The target was the bacterial 50S ribosomal protein L30, with this sequence: MAKKKEAVKKIKITQIRSLIGRPEPQRRTIKALGLHRINHSVEHNATPQILGMVNKVRHLVKVEEL

The starting binder was an antibody Fv, with these variable domains: VH: EVQLVESGGGLVQPGGSLRLSCAASGFTFSLAIMHWVRQAPGKGLEWVASIVPLVSYTYYADSVKGRFTISADTSKNTAYLQMNSLRAEDTAVYYCARQLLHYIDEPSFYWGQGTLVTVSS VL: DIQMTQSPSSLSASVGDRVTITCRASQSINDYLAWYQQKPGKAPKLLIYSASNLQSGVPSRFSGSRSGTDFTLTISSLQPEDFATYYCQQEDFPPVTFGQGTKVEIK

Modelled complex:
Amino acid sequence: MAKKKEAVKKIKITQIRSLIGRPEPQRRTIKALGLHRINHSVEHNATPQILGMVNKVRHLVKVEEL
Amino acid sequence: EVQLVESGGGLVQPGGSLRLSCAASGFTFSLAIMHWVRQAPGKGLEWVASIVPLVSYTYYADSVKGRFTISADTSKNTAYLQMNSLRAEDTAVYYCARQLLHYIDEPSFYWGQGTLVTVSS
Amino acid sequence: DIQMTQSPSSLSASVGDRVTITCRASQSINDYLAWYQQKPGKAPKLLIYSASNLQSGVPSRFSGSRSGTDFTLTISSLQPEDFATYYCQQEDFPPVTFGQGTKVEIK
Repeated sequence: MAKKKEAVKKIKITQIRSLIGRPEPQRRTIKALGLHRINHSVEHNATPQILGMVNKVRHLVKVEEL
Repeated sequence: EVQLVESGGGLVQPGGSLRLSCAASGFTFSLAIMHWVRQAPGKGLEWVASIVPLVSYTYYADSVKGRFTISADTSKNTAYLQMNSLRAEDTAVYYCARQLLHYIDEPSFYWGQGTLVTVSS
Repeated sequence: DIQMTQSPSSLSASVGDRVTITCRASQSINDYLAWYQQKPGKAPKLLIYSASNLQSGVPSRFSGSRSGTDFTLTISSLQPEDFATYYCQQEDFPPVTFGQGTKVEIK
């Protein structure tokens, strides 16, 4: 067993900053998260991939536990 | 006002065990990454372990893997470092640190004051 | 793993000198880099976060900048209280890594 964890938790990610003037990699990450505009929210399972993406754009988003 | 208070350091013999605690307040603990970082006397900073309390994902430096276990209790806002099979080279001041996973208008990293672990016969 | 190569390992300078310390990341870390000052017997003190943001209470003679994967800490006019060891730290997702440190000595 390579991993031990509880049931996968969900998080709500909200875009709180504009993408205007942001580097393309950050804009691609926001799009891949499913975010399209300020105050738009999406839910995701808190997987390593999602947490990594959130970290790379953490200055653009707010995160809430579901 | 963020606070991180480390405790549990002390003198221990080689091969012994010790459990460090990091009591946290002033931020949403579940949405942080909690880290342990150590500094041996006269040496630089060395990352030891991290945990994401929300999902209990853990990460370890190669130097401690298999001997140290990081854990978190979100009901107590506390991170722990269980240190087993201690060696002299584990002697260091151990700091806990908090990193935020989301935007705030402040630095994402915040450090505690450290607790000394001495591994000696 | 991201390696942080910090240089120089030590330097000597006089009060009033401009001091420059550099860190190179082995891969892109965006602006996710912090600079710390540490004096003997004390915990590291944050100076600069996110490559260029000055921490509250830190004198304005300290500044940080980035060019690609090269990051620079500058002290524009060295003061006696700046005698310390300085570390860079990448702020990306674990594993967290540090430069090996730069000891600044006052002549």

The site spanned helix residues P48, L51, N55 and K56, a loop bearing R58 and H59, a strand from V61 to E65, and further loop residues including K9, I16 and R17. Target residues carry no prefix here, whereas H: and L: mark the binder's heavy and light chains, each numbered sequentially rather than by an antibody scheme. All structures and outcomes were computed, and remain plausible but untested predictions. Each mutant was built on and compared with the template, meaning the best design up to that point.

## Mutant 1: H:Y57G/H:Y103K

Two tyrosines were replaced. H:Y57, in CDR-H2, had rested against T47, P48 and L51. H:Y103, in CDR-H3, had contacted I16, R17 and H59, hydrogen-bonded to R17, and paired its backbone with those of R58 and V61. The binder bearing these swaps was predicted to hold the target less well than the template. No reliable pose emerged, but glycine removed a broad packing surface, and lysine may have been repelled by the nearby arginines.

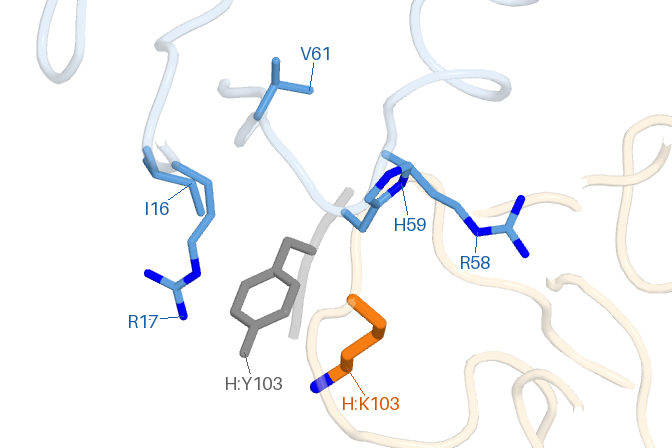
H:Y103K beside I16, R17, R58, H59 and V61, with the old side chain gray, the new one orange and target residues blue. The close-ups each come from a single predicted structure, whose polar contacts are dashed; only those that persist from model to model count as bonds in the text.

## Mutant 2: H:L101G/L:D92N

H:L101 had grazed L51, V54, R58 and V63, while L:D92, in CDR-L3, had formed a salt bridge with K56. The computed outcome for engagement of the target was a loss. The complex could not be placed with confidence. Neutralizing the aspartate may have mattered, or glycine may have loosened CDR-H3.

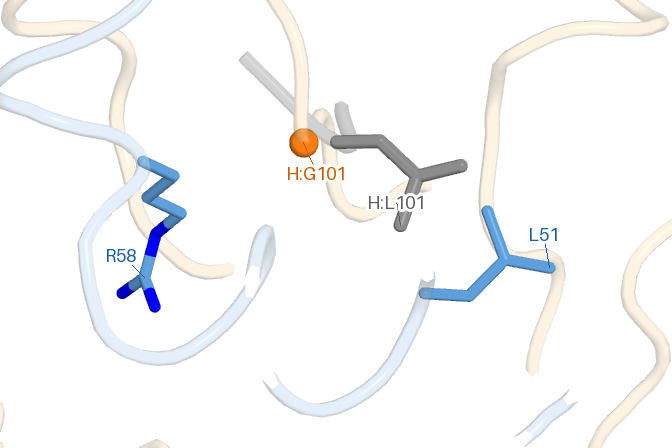
H:L101G with target residues L51 and R58.

## Mutant 3: H:L100N/H:S108T

Both original residues lay in CDR-H3 and had made only glancing contact with R58. The binder with these swaps underperformed the template in the prediction. Its pose was uncertain, and such slight original contacts did not explain the loss.

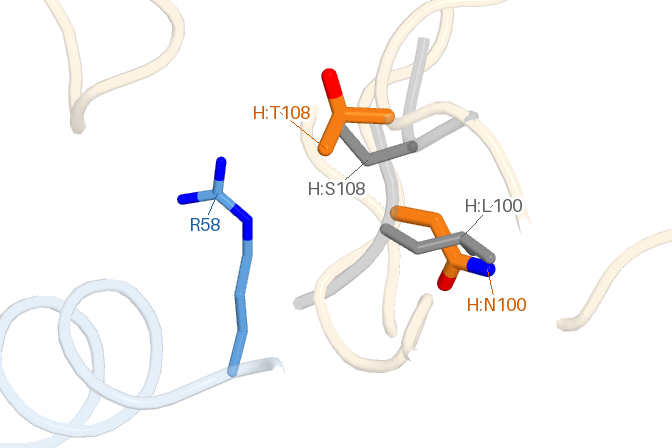
H:L100N and H:S108T near R58.

## Mutant 4: H:L54K/H:Y57L

In CDR-H2, H:L54 had lain against K9 and E65, and H:Y57 against T47, P48 and L51. Relative to the template, the modelled affinity of this mutant was sharply lowered. No dependable structure was obtained. A lysine beside K9 could have introduced repulsion despite the neighboring E65, although its effect could not be separated from that of the other swap.

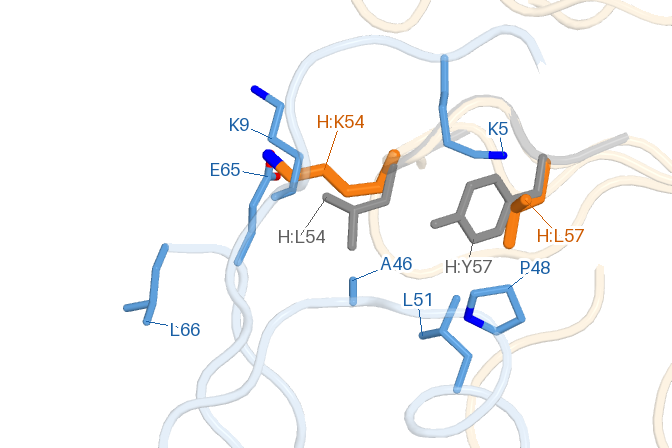
H:L54K/H:Y57L laid onto the earlier design's pose, among target residues including K9, P48, L51 and E65.

## Mutant 5: H:L31E/H:Y103W

H:L31, in CDR-H1, had covered V63 and E64, and H:Y103 had sat among I16, R17 and H59 with backbone bonds to R58 and V61. Assessed against the target, the mutant showed a large loss in predicted affinity. Its contacts could not be resolved. Glutamate plausibly conflicted with the acidic E64 and E65, and tryptophan may have been an awkward fit.

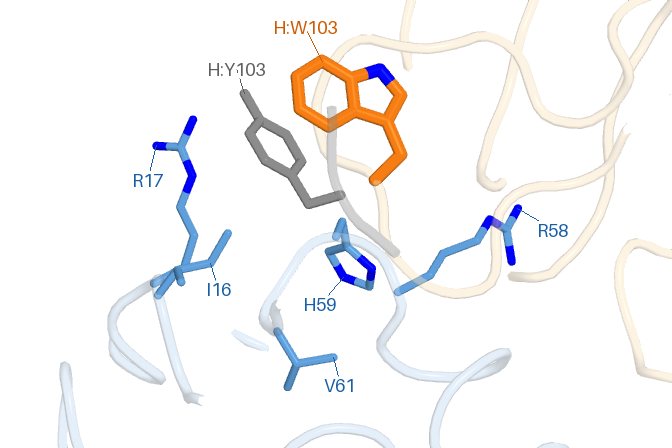
H:Y103W with I16, R17, R58, H59 and V61.

## Mutant 6: H:Y57R/H:H102S

H:Y57 had contacted T47, P48 and L51, and H:H102 had leaned on the strand at K62 and V63. The binder bearing this pair was predicted to stick to the target better than the template, and it became the new template.

H:R57 kept contact with P48, while H:S102 touched R58 and hydrogen-bonded to the backbone of V63. Elsewhere, H:L31 gained E65, and H:L54 exchanged E65 for the hydrophobic I11 and L51. K56 lost its packing with L:Y32 and its salt bridge with L:D92. The small serine may have let CDR-H3 approach the strand's backbone, though neither swap was tested alone.

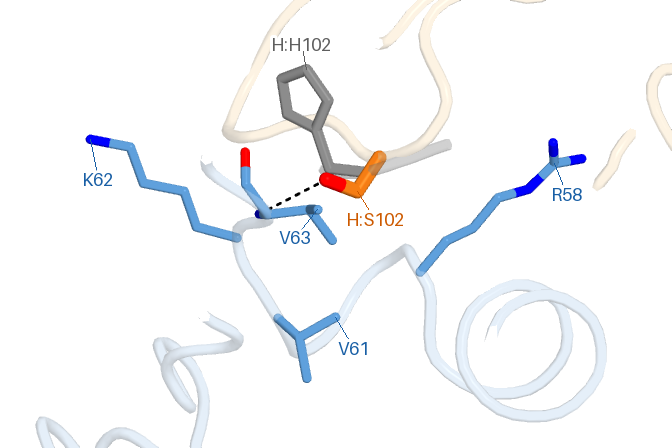
H:H102S beside R58, V61, K62 and V63.

## Mutant 7: H:L54H/H:I104L

In the new template, H:L54 nestled among K9, I11, A46 and L51, and H:I104 touched I16. The predicted outcome of replacing them was a severe loss of engagement. No credible pose was found. Histidine, like the earlier lysine, probably suited the largely nonpolar surroundings of H:L54 poorly, and the altered branching at H:104 may have added to the cost.

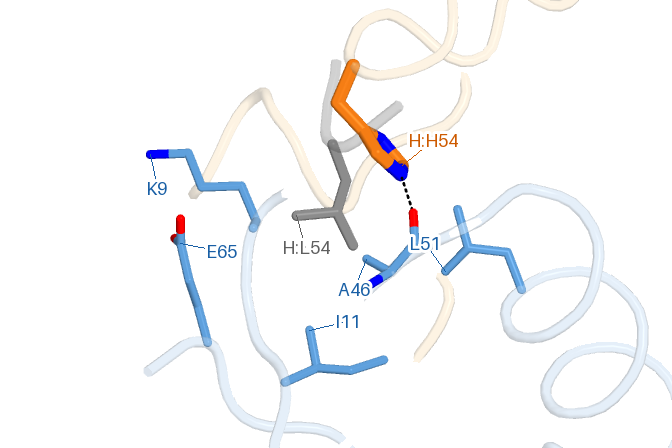
H:L54H among K9, I11, A46, L51 and E65.

## Mutant 8: H:S30G/H:L100M

H:S30, in CDR-H1, had hydrogen-bonded to E65, and H:L100 had brushed R58. The binder with these swaps fell short of the template in computed binding. Glycine scarcely reached E65, and methionine found no consistent partner. The likeliest reading was that a hydrogen bond had been given up with nothing in return.

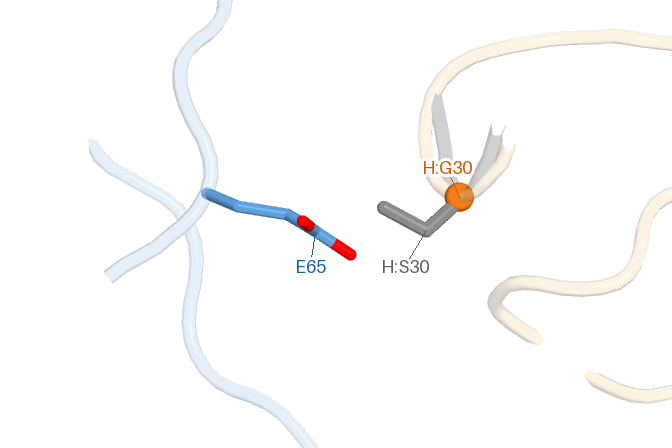
H:S30G next to E65.

## Mutant 9: H:V55S/H:I104Q

H:V55 had fitted against A46, T47, P48 and L51, and H:I104 against I16. With both made polar, the expected affinity was lowered relative to the template. Serine retained only P48, glutamine made no lasting contact, and H:R57 lost its hold on P48. Both swaps appeared to withdraw nonpolar surface from hydrophobic parts of the target.

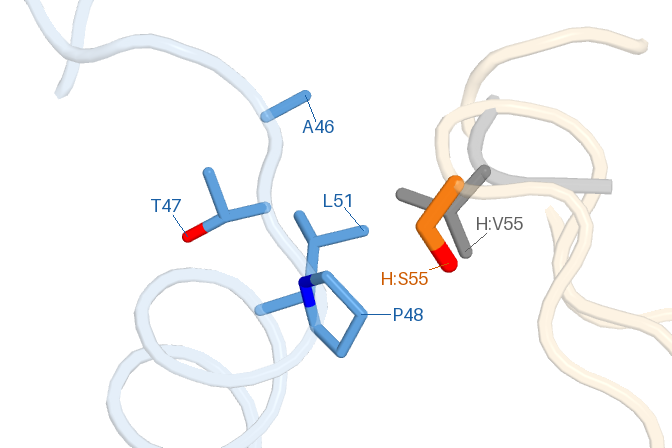
H:V55S with A46, T47, P48 and L51.

## Mutant 10: H:L31K/H:Y103L

H:L31 had lain along V63, E64 and E65, while H:Y103 in this template rested on H59. The mutant gave a large loss in computed affinity. Its binding geometry remained undetermined. Mutants with either charge at H:31 had now fared badly, which suggested a need for nonpolar packing there, but both had also lost H:Y103.

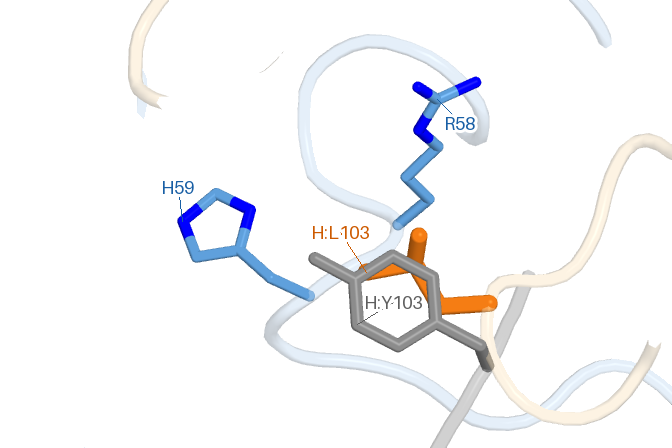
H:Y103L beside R58 and H59.

## Mutant 11: H:S30Y/L:D92G

H:S30 had hydrogen-bonded to E65, and L:D92, no longer paired with K56, to N55. The binder bearing these swaps was predicted to grip the target far better than the template. It became the template in turn, carrying H:Y57R/H:H102S forward.

H:Y30 packed against both K9 and E65, whereas L:G92 only skimmed N55 and R58. The backbones of H:L100 and H:L101 gained hydrogen bonds to R58, and H:L101 took over contact with V63 from H:L31. The ring presumably offered a broad surface to the long side chains of K9 and E65, while removing the aspartate may have freed R58 to settle against CDR-H3. The share owed to each swap was unknown.

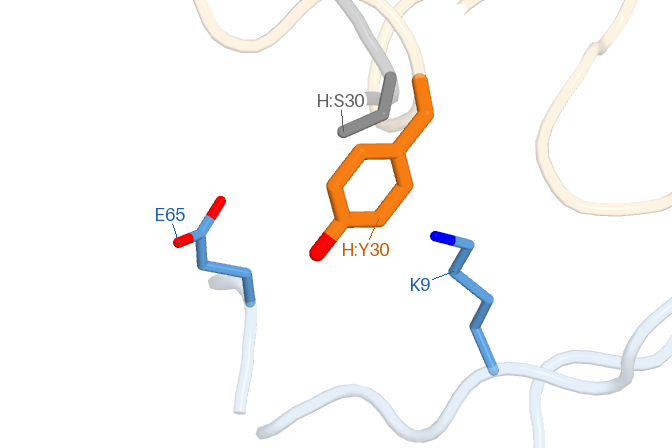
H:S30Y with K9 and E65.

## Mutant 12: H:V55T/H:R57Y

H:V55 had covered A46, T47, P48 and L51, and H:R57, here returned to the starting tyrosine, had touched P48. The modelled outcome for engagement was a heavy loss. No pose could be trusted. Threonine resembles valine in shape but would have brought a hydroxyl to a mostly nonpolar patch, and the reversion may have undone part of an earlier gain.

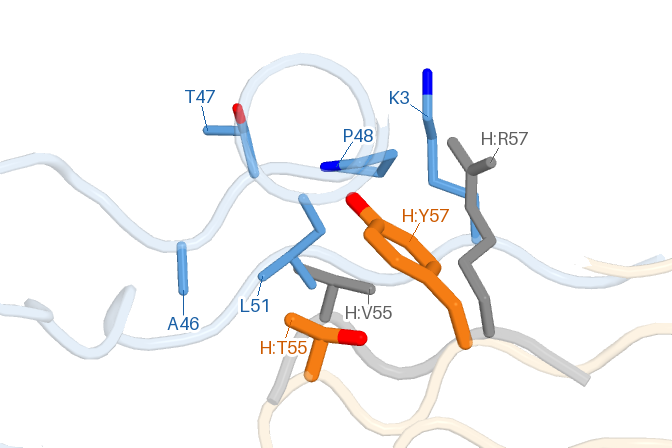
H:V55T/H:R57Y near A46, T47, P48 and L51.

## Mutant 13: H:Y103G/H:I104P

H:Y103 had lain against R58 and shared a backbone hydrogen bond with it, while H:I104 had contacted I16, H59 and V61. The binder with these swaps was predicted to underperform the template. Glycine kept the backbone bond but not the packing, proline touched I16, R17 and H59, and H:S102 gained packing with V61. However, H:L100 and H:L101 lost their bonds to R58, and H:L101 left V63. Two residues with unusual backbone preferences had probably reshaped the loop.

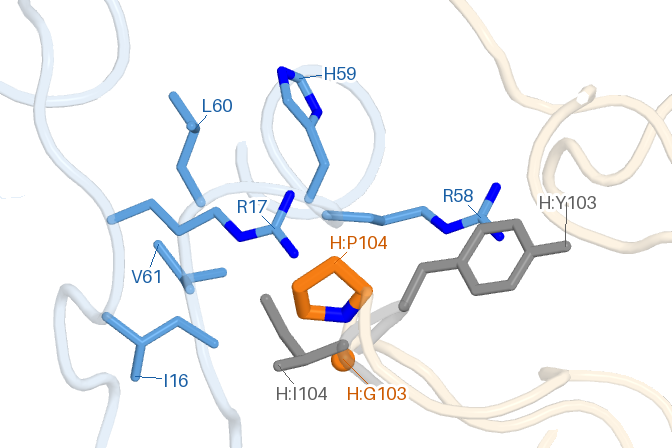
H:Y103G/H:I104P with I16, R17 and the stretch from R58 to V61.

## Mutant 14: H:V55T/H:I104T

Threonine replaced both H:V55, which had faced A46, T47, P48 and L51, and H:I104, which had faced I16, H59 and V61. Relative to the template, predicted affinity was greatly lowered. The mutant had no well-defined pose. Because threonine preserved the β-branching of both residues, added polarity at one or both hydrophobic contacts was a reasonable explanation.

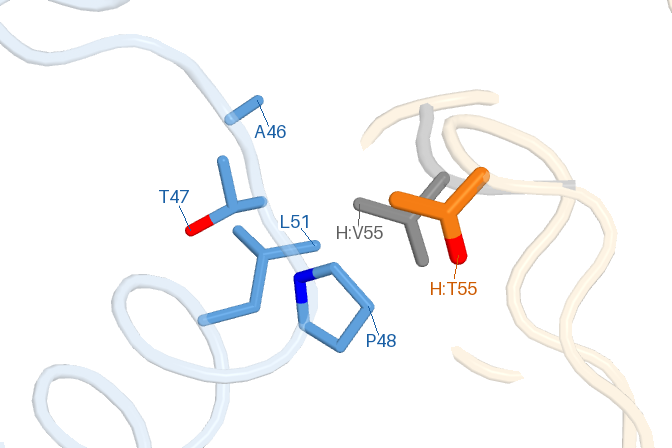
H:V55T beside A46, T47, P48 and L51.

## Mutant 15: H:R57S/L:Y32R

H:R57 had rested on P48. L:Y32, in CDR-L1, had packed against R58 and H59, hydrogen-bonding to both backbones and to H59 itself. Assessed against the target, this mutant showed a steep loss in modelled affinity. Serine hardly reached P48, and L:R32 still touched R58 but set one positive charge beside another. H:L100 and H:L101 lost their bonds to R58, and H:L101 its contact with V63. Repulsion may therefore have disturbed the wider network around R58.

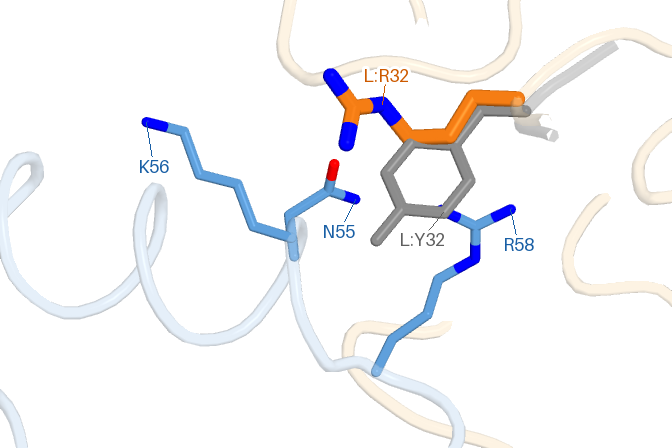
L:Y32R near N55, K56 and R58, with the old binder laid onto the new pose.

## Mutant 16: H:V55R/L:F93Y

H:V55 had occupied the patch around P48 and L51. L:F93 had contacted L51, N55 and R58, with a hydrogen bond from its backbone to N55. The binder bearing these swaps was expected to adhere far less well than the template. New contacts could not be assigned. Arginine was probably too long and polar for the valine's place, and the effect of the added tyrosine hydroxyl could not be judged separately.

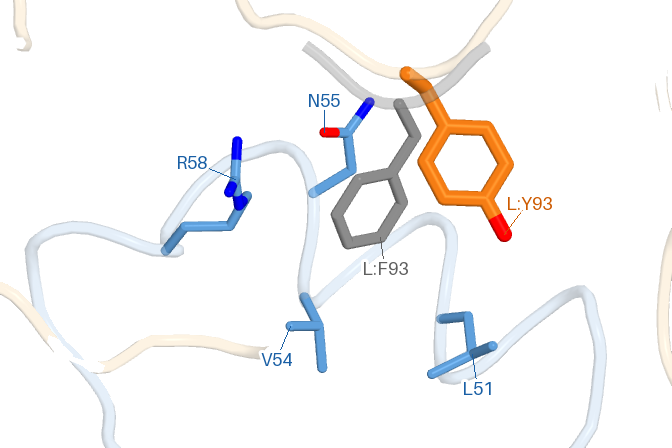
L:F93Y laid onto the earlier design's pose, with L51, V54, N55 and R58.

## Mutant 17: H:I104M/L:N30D

H:I104 had sat against I16, H59 and V61, and L:N30 had hydrogen-bonded to Q26 and the backbone of K56. The predicted outcome for engagement was a large loss. Methionine left the isoleucine's partners for K62, and aspartate kept only the bond to Q26. H:L100, H:L101 and H:S108 all lost hydrogen bonds to R58. The flexible methionine may have anchored CDR-H3 poorly, while aspartate lacked the amide needed to donate a bond to a backbone carbonyl.

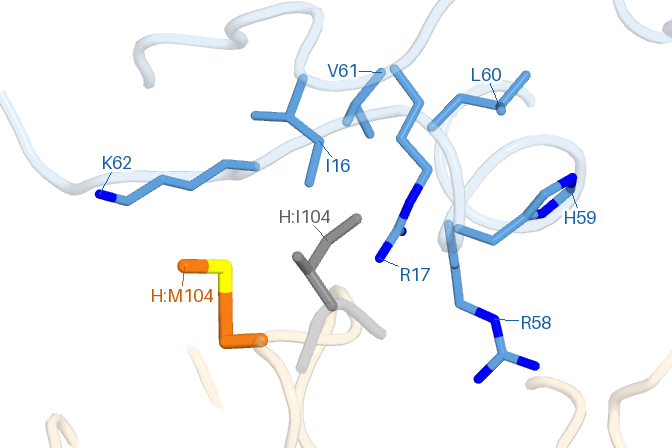
H:I104M with I16, R17 and the stretch from R58 to K62.

## Mutant 18: H:S102H/H:I104V

H:S102, here restored to histidine, had hydrogen-bonded to the backbones of V61 and V63, and H:I104 had touched I16, H59 and V61. The binder with this pair trailed the template in predicted binding. Histidine contacted K62 and kept the bond to V63, and valine retained I16 and H59, but neither engaged V61. H:V55 also lost A46. A weaker hold on the strand at V61 was a likely cause.

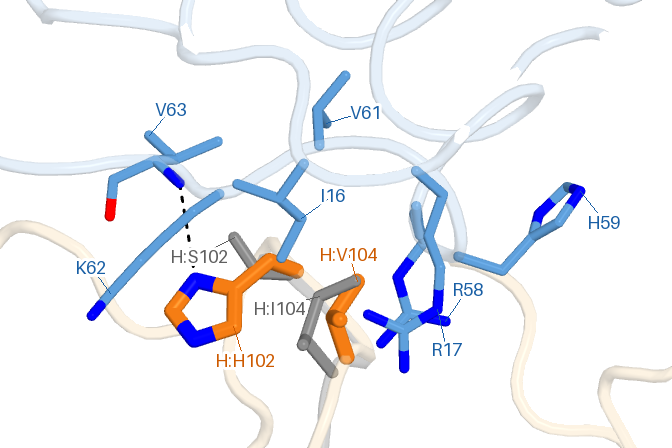
H:S102H/H:I104V among target residues including I16, H59, V61, K62 and V63.

## The resulting design and the target's preferences

The best design overall was mutant 11, which carried H:S30Y/H:Y57R/H:H102S/L:D92G. It was predicted to bind far better than the starting Fv, with moderate confidence in its modelled interface.

Its sequence was: VH: EVQLVESGGGLVQPGGSLRLSCAASGFTFYLAIMHWVRQAPGKGLEWVASIVPLVSRTYYADSVKGRFTISADTSKNTAYLQMNSLRAEDTAVYYCARQLLSYIDEPSFYWGQGTLVTVSS VL: DIQMTQSPSSLSASVGDRVTITCRASQSINDYLAWYQQKPGKAPKLLIYSASNLQSGVPSRFSGSRSGTDFTLTISSLQPEDFATYYCQQEGFPPVTFGQGTKVEIK

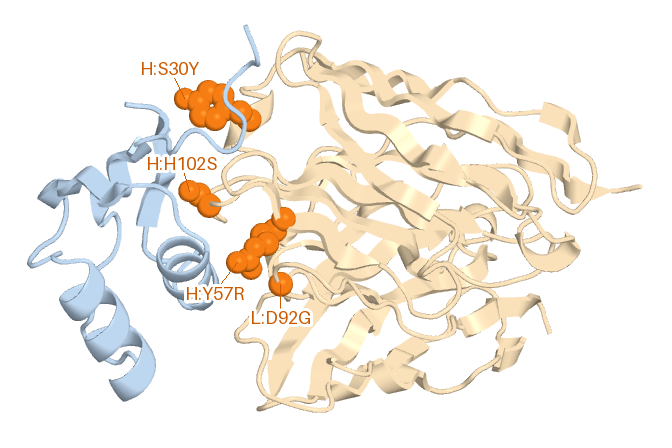
The whole final complex, with the target pale blue, the binder pale orange and the side chains that differ from the start as orange spheres.

Because every mutant carried two swaps, preferences at single positions remained inferences. The predictions favored a binder that surrounded R58 with neutral hydrogen-bonding groups, supplied by H:S108 and the backbones of H:L100, H:L101, H:Y103 and L:E91, and with the aromatic residues H:Y103, L:Y32 and L:F93. Nearby, they favored a small serine at H:102 against the backbone of V61 and V63, and isoleucine at H:104 against I16, H59 and V61. The amide of L:N30 and a salt bridge from H:D105 to R17 added polar contacts, although the latter was never varied.

In the other heavy-chain loops, the predictions favored an aromatic ring at H:30 across K9 and E65, leucine at H:31 along the strand, aliphatic residues at H:54 and H:55 on the patch around A46 and L51, and arginine at H:57 beside P48. An acidic residue at L:92 was dispensable. They argued against polar or charged residues at H:31, H:54 and H:55, against a positive charge at L:32 beside R58, and against replacing H:Y103 or H:I104, even with close chemical relatives.